Nanobody variants against a Planococcaceae cytotoxin

The target is a cytotoxin from Planococcaceae, possibly a single domain of it: MFELEITNKFKKSYKKFHKNEQKAVSEALKLLATAPPFQPSLRTKRIEGTKSTFEATPNINIRISWEYSQTAEQTLILRNCGHHHDLLRNP

The starting binder is a nanobody (VHH) of 117 residues: QLQLVESGGGLVQAGGSLRLSCTASGSADNMGWFRQGPGKEREFVAVIVFKLSRAYYVDSVKGRFTISRDNAKNTLYLQMNSLKSEDTAVYYCAAQTATSDGATYYWGKGTRVTVSS

In silico complex, binder last:
């Protein structure tokens, strides 16, 4: 299972969500930590135009951006979360 | 449409080694291996993230299994050493391609690995 490093940007964005949206993000993070690149229920993929930024889709409205840590072994860095259009503008 | 064909499964004694192969019909952004043991859900084993040229493993196989790729043959390998009975499973090759609209996931039909004690 991957460790999750949570950035300040992610925390700020997470706090802006309603309680039900926060729950959706939290459940998605549990799944993401098990097999980050191959979670079909989360539609994980690399974001076009980036070398190392990936996205996950907890539901139709919500996106999570993340990357693999370059320094910590088997660790994901949670970059941001938000509604679809907002996340893609600031991954 | 991407097709994945696994091979190399079989019966092996505990402590033994086996190498699985997966040939892809085209390019992918990531390829990896999953497995499903008797009465268990499919679990992640290993992945290569091609853009990063980095491999990641589930903890239970770290140090025993090595994932690798032959770019010229479009083939993914899983070298399995020091096999244990708990490694008994159907092993599935997986690939992911990204498109402008999202991600597409492909799975092979699987190759059976049985580790006897």
């Amino acid at each position: 299972m991957f460790e999750l490093e949570i950035t300040n940007k992610f925390k700020k964005s997470y706090k802006k969500f309603h309680k039900n949206e926060q729950k959706a993000v939290s459940e998605a993070l549990k799944l993401l930590a098990t097999a980050p690149p191959f979670q079909p229920s989360l539609r994980t993929k690399r974001i076009e135009g980036t070398k190392s930024t990936f996205e996950a889709t907890p539901n139709i409205n919500i996106r999570i951006s993340w990357e693999y840590s370059q320094t910590a072994e088997q660790t994901l860095i949670l970059r941001n979360c938000g509604h679809h259009h907002d996340l893609l503008r600031n991954p | 449409q991407l097709q994945l064909v696994e091979s190399g499964g079989g019966l092996v004694q505990a402590g033994g080694s086996l190498r699985l192969s997966c040939t892809a019909s085209g390019s992918a952004d990531n390829m990896g291996w999953f497995r499903q043991g008797p009465g268990k859900e499919r679990e992640f084993v290993a992945v290569i993230v091609f853009k990063l040229s980095r491999a990641y493993y589930v903890d239970s196989v770290k140090g025993r299994f090595t994932i690798s790729r032959d770019n010229a043959k479009n083939t993914l390998y899983l070298q399995m050493n020091s096999l244990k009975s708990e490694d008994t499973a159907v092993y599935y090759c997986a690939a992911q391609t990204a498109t402008s609209d999202g991600a597409t996931y492909y799975w092979g039909k699987g190759t059976r690995v049985t580790v006897s004690s």

The site spans the target's loop from Ala35 to Pro40, the stretch from Thr44 to Arg46, and the aromatic residues Phe2, Phe54 and Tyr68. Several binder side chains gather around target Phe38, while the binder's CDR2 lies against target Tyr68. Residues are numbered sequentially along each chain, without an antibody numbering scheme. All structures and outcomes here are computational predictions, and none has been measured.

The Leu52→Tyr/Gly102→Tyr mutant is expected to bind the target less avidly than the baseline, which at this point is the starting design. Binder Leu52, in CDR2, rests on target Ser52 and Tyr68, and Gly102, in CDR3, grazes target Arg43 and Lys45. With both tyrosines in place, the binder cannot be positioned reliably. Added bulk or the loss of glycine's flexibility could be responsible, and neither change is kept.

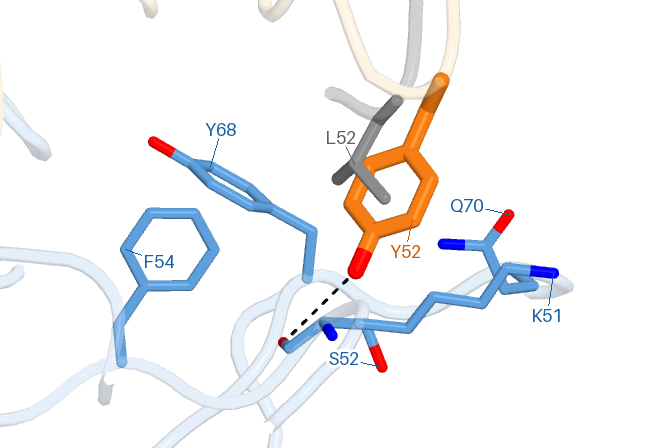
Leu52→Tyr is shown near target Ser52, Phe54 and Tyr68, with the old side chain gray, the new one orange and the target's residues blue. The close-ups each come from a single predicted structure, whose polar contacts are dashed; a bond that most other predictions lack is treated as absent in the text.

The Gln96→Asp change is predicted to hurt binding. In the baseline, this CDR3 glutamine lies against target Phe38 and hydrogen-bonds to the backbone of target Thr44. The aspartate design yields no dependable model of the complex. Aspartate is charged and has no side-chain hydrogen-bond donor, which probably suits a place between an aromatic ring and the target's backbone poorly.

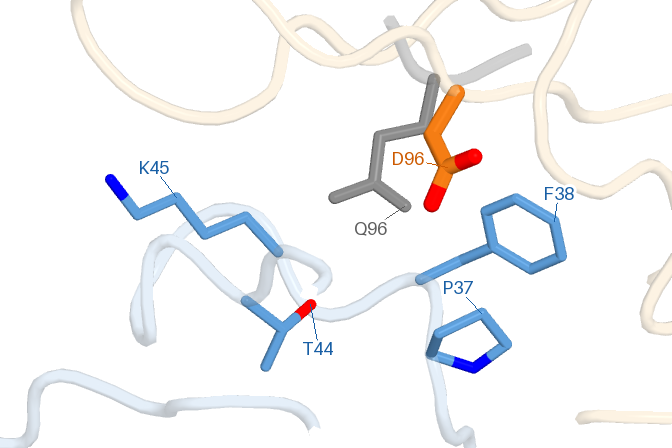
Gln96→Asp is shown with target Pro37, Phe38, Thr44 and Lys45.

The Val47→Ile/Gly102→Trp variant is predicted to show weaker binding than the baseline. Binder Val47, at the start of CDR2, touches target Pro37 and Phe38. The variant's placement is too uncertain to read new contacts from. Replacing glycine with tryptophan is the more drastic change chemically, but its effect cannot be separated from that of the isoleucine.

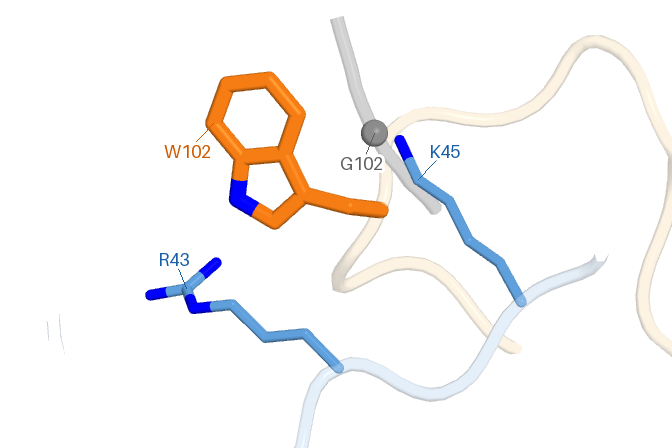
Gly102→Trp is shown with target Arg43 and Lys45.

The Asp101→Tyr mutant is expected to bind the target about as well as the baseline does. The CDR3 aspartate only brushes target Arg43 and Lys45, and the tyrosine finds no lasting partner, suggesting a peripheral position. New hydrogen bonds join binder Gln96 to the backbone of target Pro37 and the backbone of binder Ser100 to target Glu48, without a clear net benefit. The baseline stays as it is.

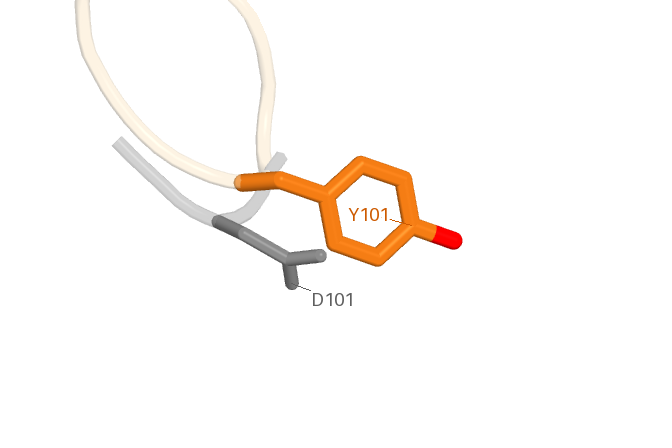
Asp101→Tyr is shown with no target residue near enough to be drawn.

The Ala94→Glu/Tyr105→Phe change is expected to hurt binding. These binder residues sit at opposite ends of CDR3, and both meet target Phe38. Tyr105 also contacts target Pro40 and hydrogen-bonds to target Thr44. The design has no trustworthy bound arrangement. Phenylalanine lacks the hydroxyl, and glutamate would bring a large, charged side chain into a nonpolar contact, so either might contribute.

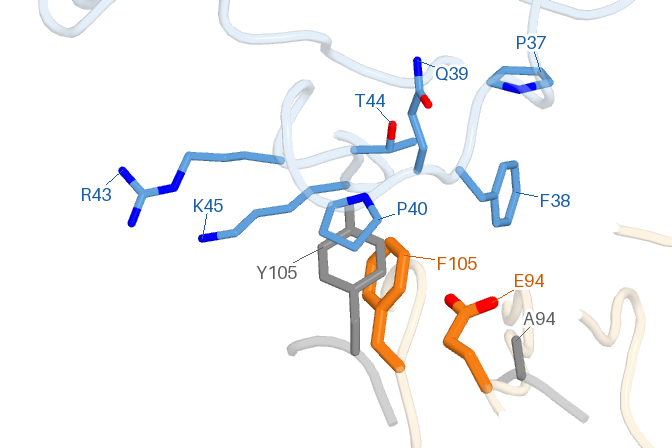
Ala94→Glu/Tyr105→Phe is shown with target residues including Phe38, Pro40 and Thr44.

The Met31→Val/Tyr105→Ile variant is predicted to show binding on par with the baseline. Binder residue 31, at the end of CDR1, makes only glancing contact with target Phe38 in either form. Ile105 still covers target Phe38 and Pro40 but gives up the hydrogen bonds to Thr44. Elsewhere, binder Arg54 and Gln96 gain bonds to the target backbone at Gln70 and Pro37, and binder Ala103 meets target Arg43. The tyrosine's bonds thus look replaceable, which casts suspicion on Glu94 in the previous design. Neither change is carried forward.

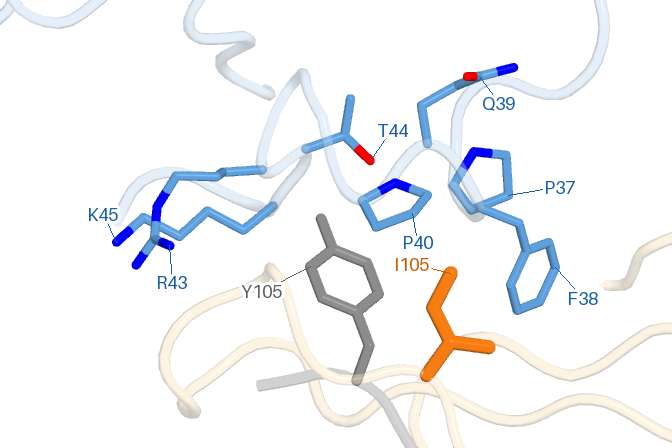
Tyr105→Ile is shown with target residues including Phe38, Pro40 and Thr44.

The Leu52→Tyr/Ala103→Asn mutant is expected to bind less avidly than the baseline. It alters both the leucine beside target Ser52 and Tyr68 and a CDR3 alanine that leans on target Lys45. No reliable complex emerges. A second setback with Tyr52 points toward that residue, although it again comes with another change.

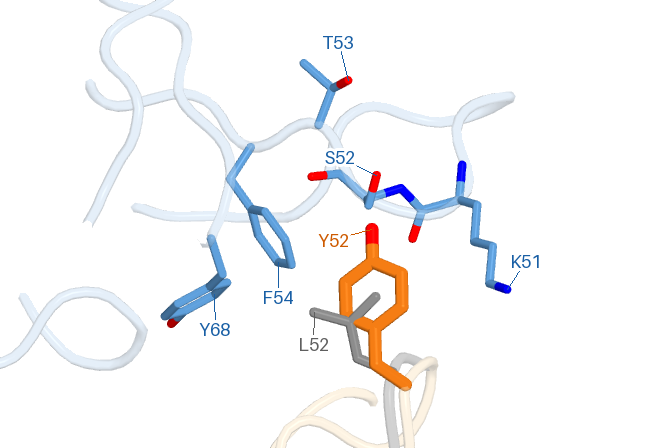
Leu52→Tyr is overlaid on the baseline's pose, near target Ser52, Phe54 and Tyr68.

The Met31→Tyr/Leu52→Phe change is predicted to hurt binding. The binder's position is again uncertain, so it is unclear what becomes of the leucine's contacts or the methionine's light touch on target Phe38. A ring at position 52 may fit badly even without a hydroxyl. Residue 31 usually faces a nanobody's core, where tyrosine could also be disruptive.

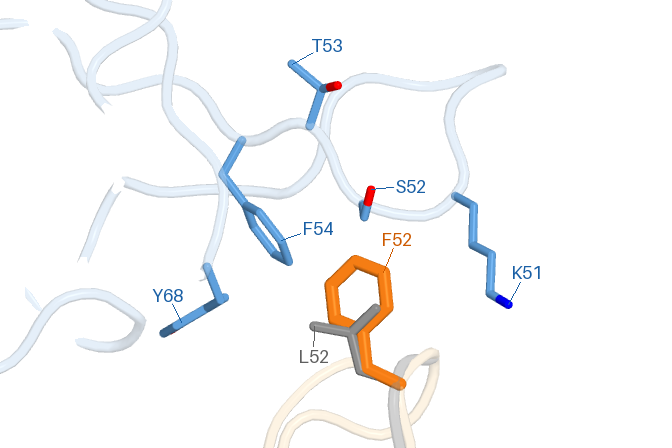
Leu52→Phe is overlaid on the baseline's pose, near target Ser52, Phe54 and Tyr68.

The Leu52→Ala/Gly102→Val variant is expected to bind more weakly than the baseline. It too cannot be placed with confidence. Alanine may be too short to reach target Tyr68, while valine may restrict the CDR3 backbone. Both larger and smaller replacements for Leu52 have now fared worse, though always as part of a pair.

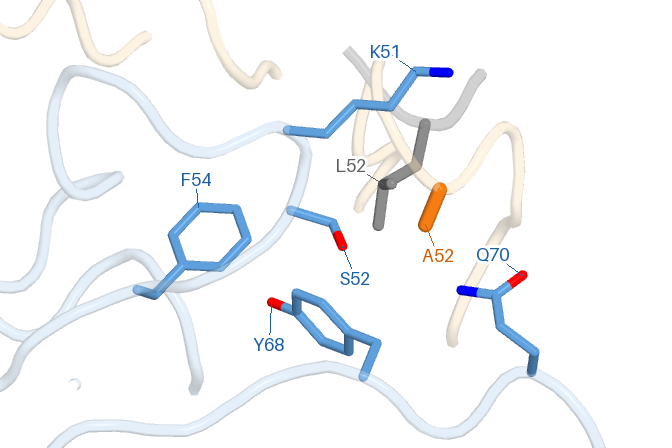
Leu52→Ala is shown near target Ser52, Phe54 and Tyr68.

The Ala98→Ile/Asp101→Arg mutant is predicted to bind the target far more avidly than the baseline. Binder Ala98, in CDR3, has no consistent contact, whereas isoleucine reaches target Thr44, Lys45 and Phe54. Arg101 merely skims target Lys45. The new nonpolar packing is the likelier cause, although no design isolates it. Binder Arg54 also engages target Gln70, and Gln96 shifts its hydrogen bond from the backbone of target Thr44 to that of Pro37. The gain comes despite losing the salt bridge from binder Lys62 to target Glu73 and the bond from binder Tyr105 to the backbone of target Thr44. Both changes enter the baseline.

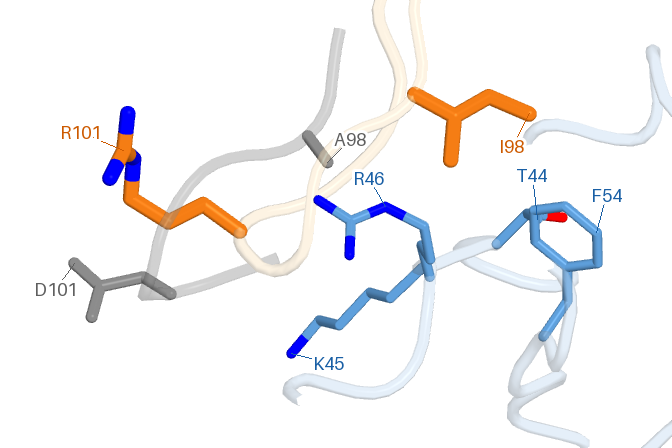
Ala98→Ile/Asp101→Arg is shown with target Thr44, Lys45, Arg46 and Phe54.

The Val49→Tyr change is expected to hurt binding relative to this new baseline. The CDR2 valine sits against target Tyr68, and tyrosine keeps that contact while adding target Phe2. Binder Arg54 meanwhile loses its packing against target Gln70 and gains a bond to the backbone of target Ala72. The ring may push its neighbors out of place, but the contacts do not clearly explain the loss.

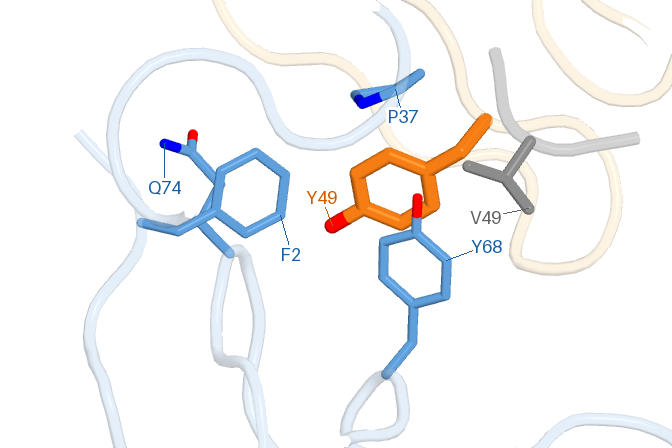
Val49→Tyr is shown with target Phe2, Pro37, Tyr68 and Gln74.

The Tyr56→Val/Ala94→Leu variant is predicted to show weaker binding than the baseline. Binder Tyr56, on the strand leaving the CDR2 loop, spans target Phe2, Tyr68 and Gln74, and valine no longer reaches Tyr68. Leu94 contacts target Phe38, as alanine does. Lost aromatic packing or crowding at position 94 may outweigh the new hydrogen bonds from binder Lys62 to target Gln74 and from binder Tyr105 to the backbone of target Pro37.

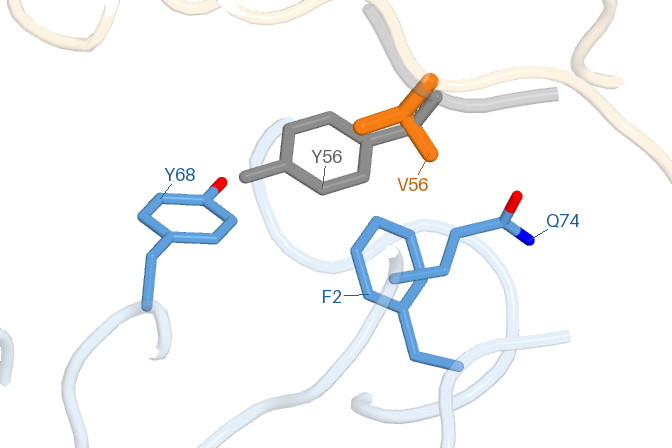
Tyr56→Val is shown with target Phe2, Tyr68 and Gln74.

The Tyr56→Arg/Arg101→Glu mutant is expected to bind less avidly than the baseline. Like valine, Arg56 retains target Phe2 and Gln74 but loses Tyr68. Binder residue 101 stays at the fringe of target Lys45 despite its reversed charge. The loss shared by these two designs suggests that the ring at position 56 matters, and Tyr56 stays.

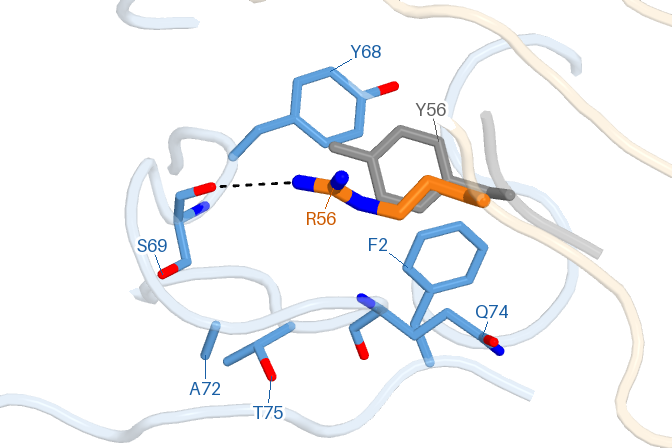
Tyr56→Arg is shown with target residues including Phe2, Tyr68 and Gln74.

The Met31→Leu/Val47→Tyr change is predicted to help binding. Binder Tyr47 keeps valine's contacts with target Pro37 and Phe38, extends to Phe2 and Pro36, and hydrogen-bonds to target Tyr68. Leu31 remains marginal to the interface, so the gain plausibly comes from a ring that suits this proline-rich, aromatic surface, though tyrosine is not tested alone. Binder Tyr105 gains a bond to the backbone of target Pro37, while binder Ala103 loses a backbone bond with target Thr44. Both changes join the baseline.

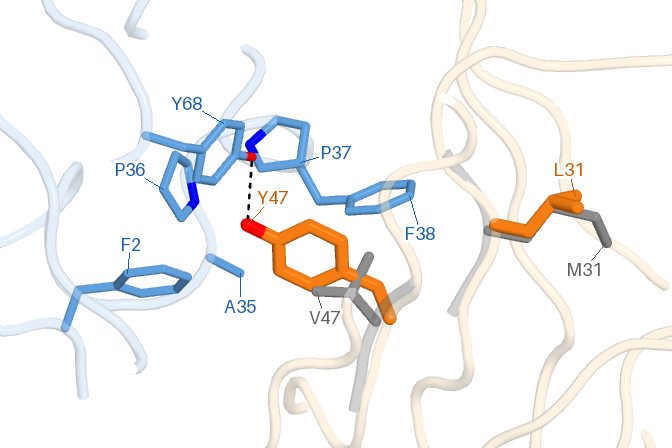
Met31→Leu/Val47→Tyr is shown with target Phe2, Ala35 through Phe38, and Tyr68.

The Ala95→Asp variant is predicted to bind more weakly than the updated baseline. At the base of CDR3, either residue scarcely reaches target Phe38. Nearby, binder Tyr47 loses target Pro36 and binder Tyr105 loses its bond to target Pro37, although Gln96 gains a bond to the backbone of target Phe38 and Ile98 reaches target Pro37. The effect seems indirect, perhaps arising from a partly buried charge that unsettles the loop.

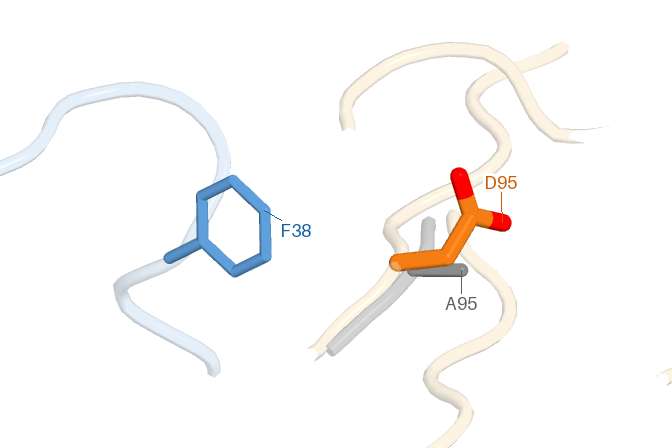
Ala95→Asp is shown with target Phe38.

The Gln96→Asn mutant is expected to bind the target far more avidly than the baseline. Asparagine preserves the hydrogen bond to the backbone of target Pro37 and the contact with Phe38, while binder Ile98 takes over the packing against Pro37. The shorter amide may let CDR3 settle more closely, though so modest a rearrangement does not fully explain the large gain. Similarly sized aspartate fares worse on the starting design, suggesting that the neutral amide matters as well as the length. The change is kept.

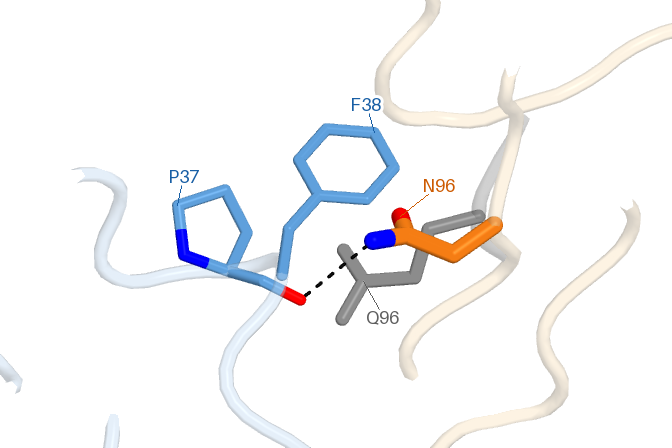
Gln96→Asn is shown with target Pro37 and Phe38.

The best design overall carries Met31→Leu/Val47→Tyr/Gln96→Asn/Ala98→Ile/Asp101→Arg, has a confidently modelled interface, and is predicted to bind far better than the start: QLQLVESGGGLVQAGGSLRLSCTASGSADNLGWFRQGPGKEREFVAYIVFKLSRAYYVDSVKGRFTISRDNAKNTLYLQMNSLKSEDTAVYYCAANTITSRGATYYWGKGTRVTVSS

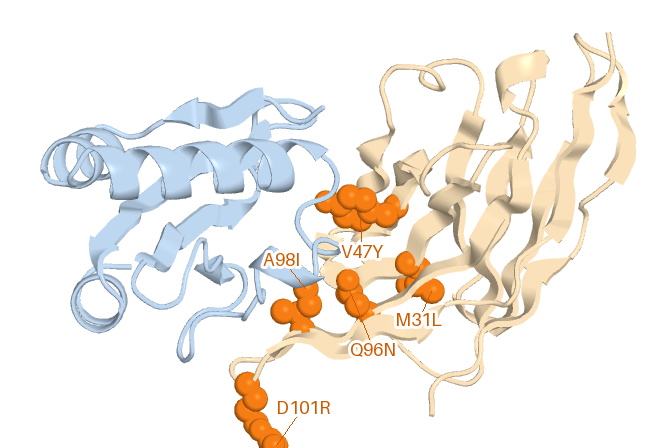
The whole final complex is shown with the target pale blue, the binder pale orange and the side chains that differ from the start as orange spheres.

Against this target, the predictions favor a binder that surrounds target Pro37 and Phe38 with uncharged side chains and also covers target Phe2 and Tyr68. On the binder, that means a tyrosine at 47 to bridge the two patches, a short amide at 96 to bond to the target backbone, and a branched nonpolar residue at 98 to reach target Phe54. They also favor keeping an aromatic ring at 56, a compact valine at 49 and, on evidence from paired changes only, Leu52, Ala94 and Gly102. Binder position 105 appears to accept either tyrosine or isoleucine against target Phe38 and Pro40, while 31 and 101 contribute little direct contact. The predictions disfavor acidic residues at binder positions 94 to 96, aromatic rings at 49 and probably 52, and added bulk at 102.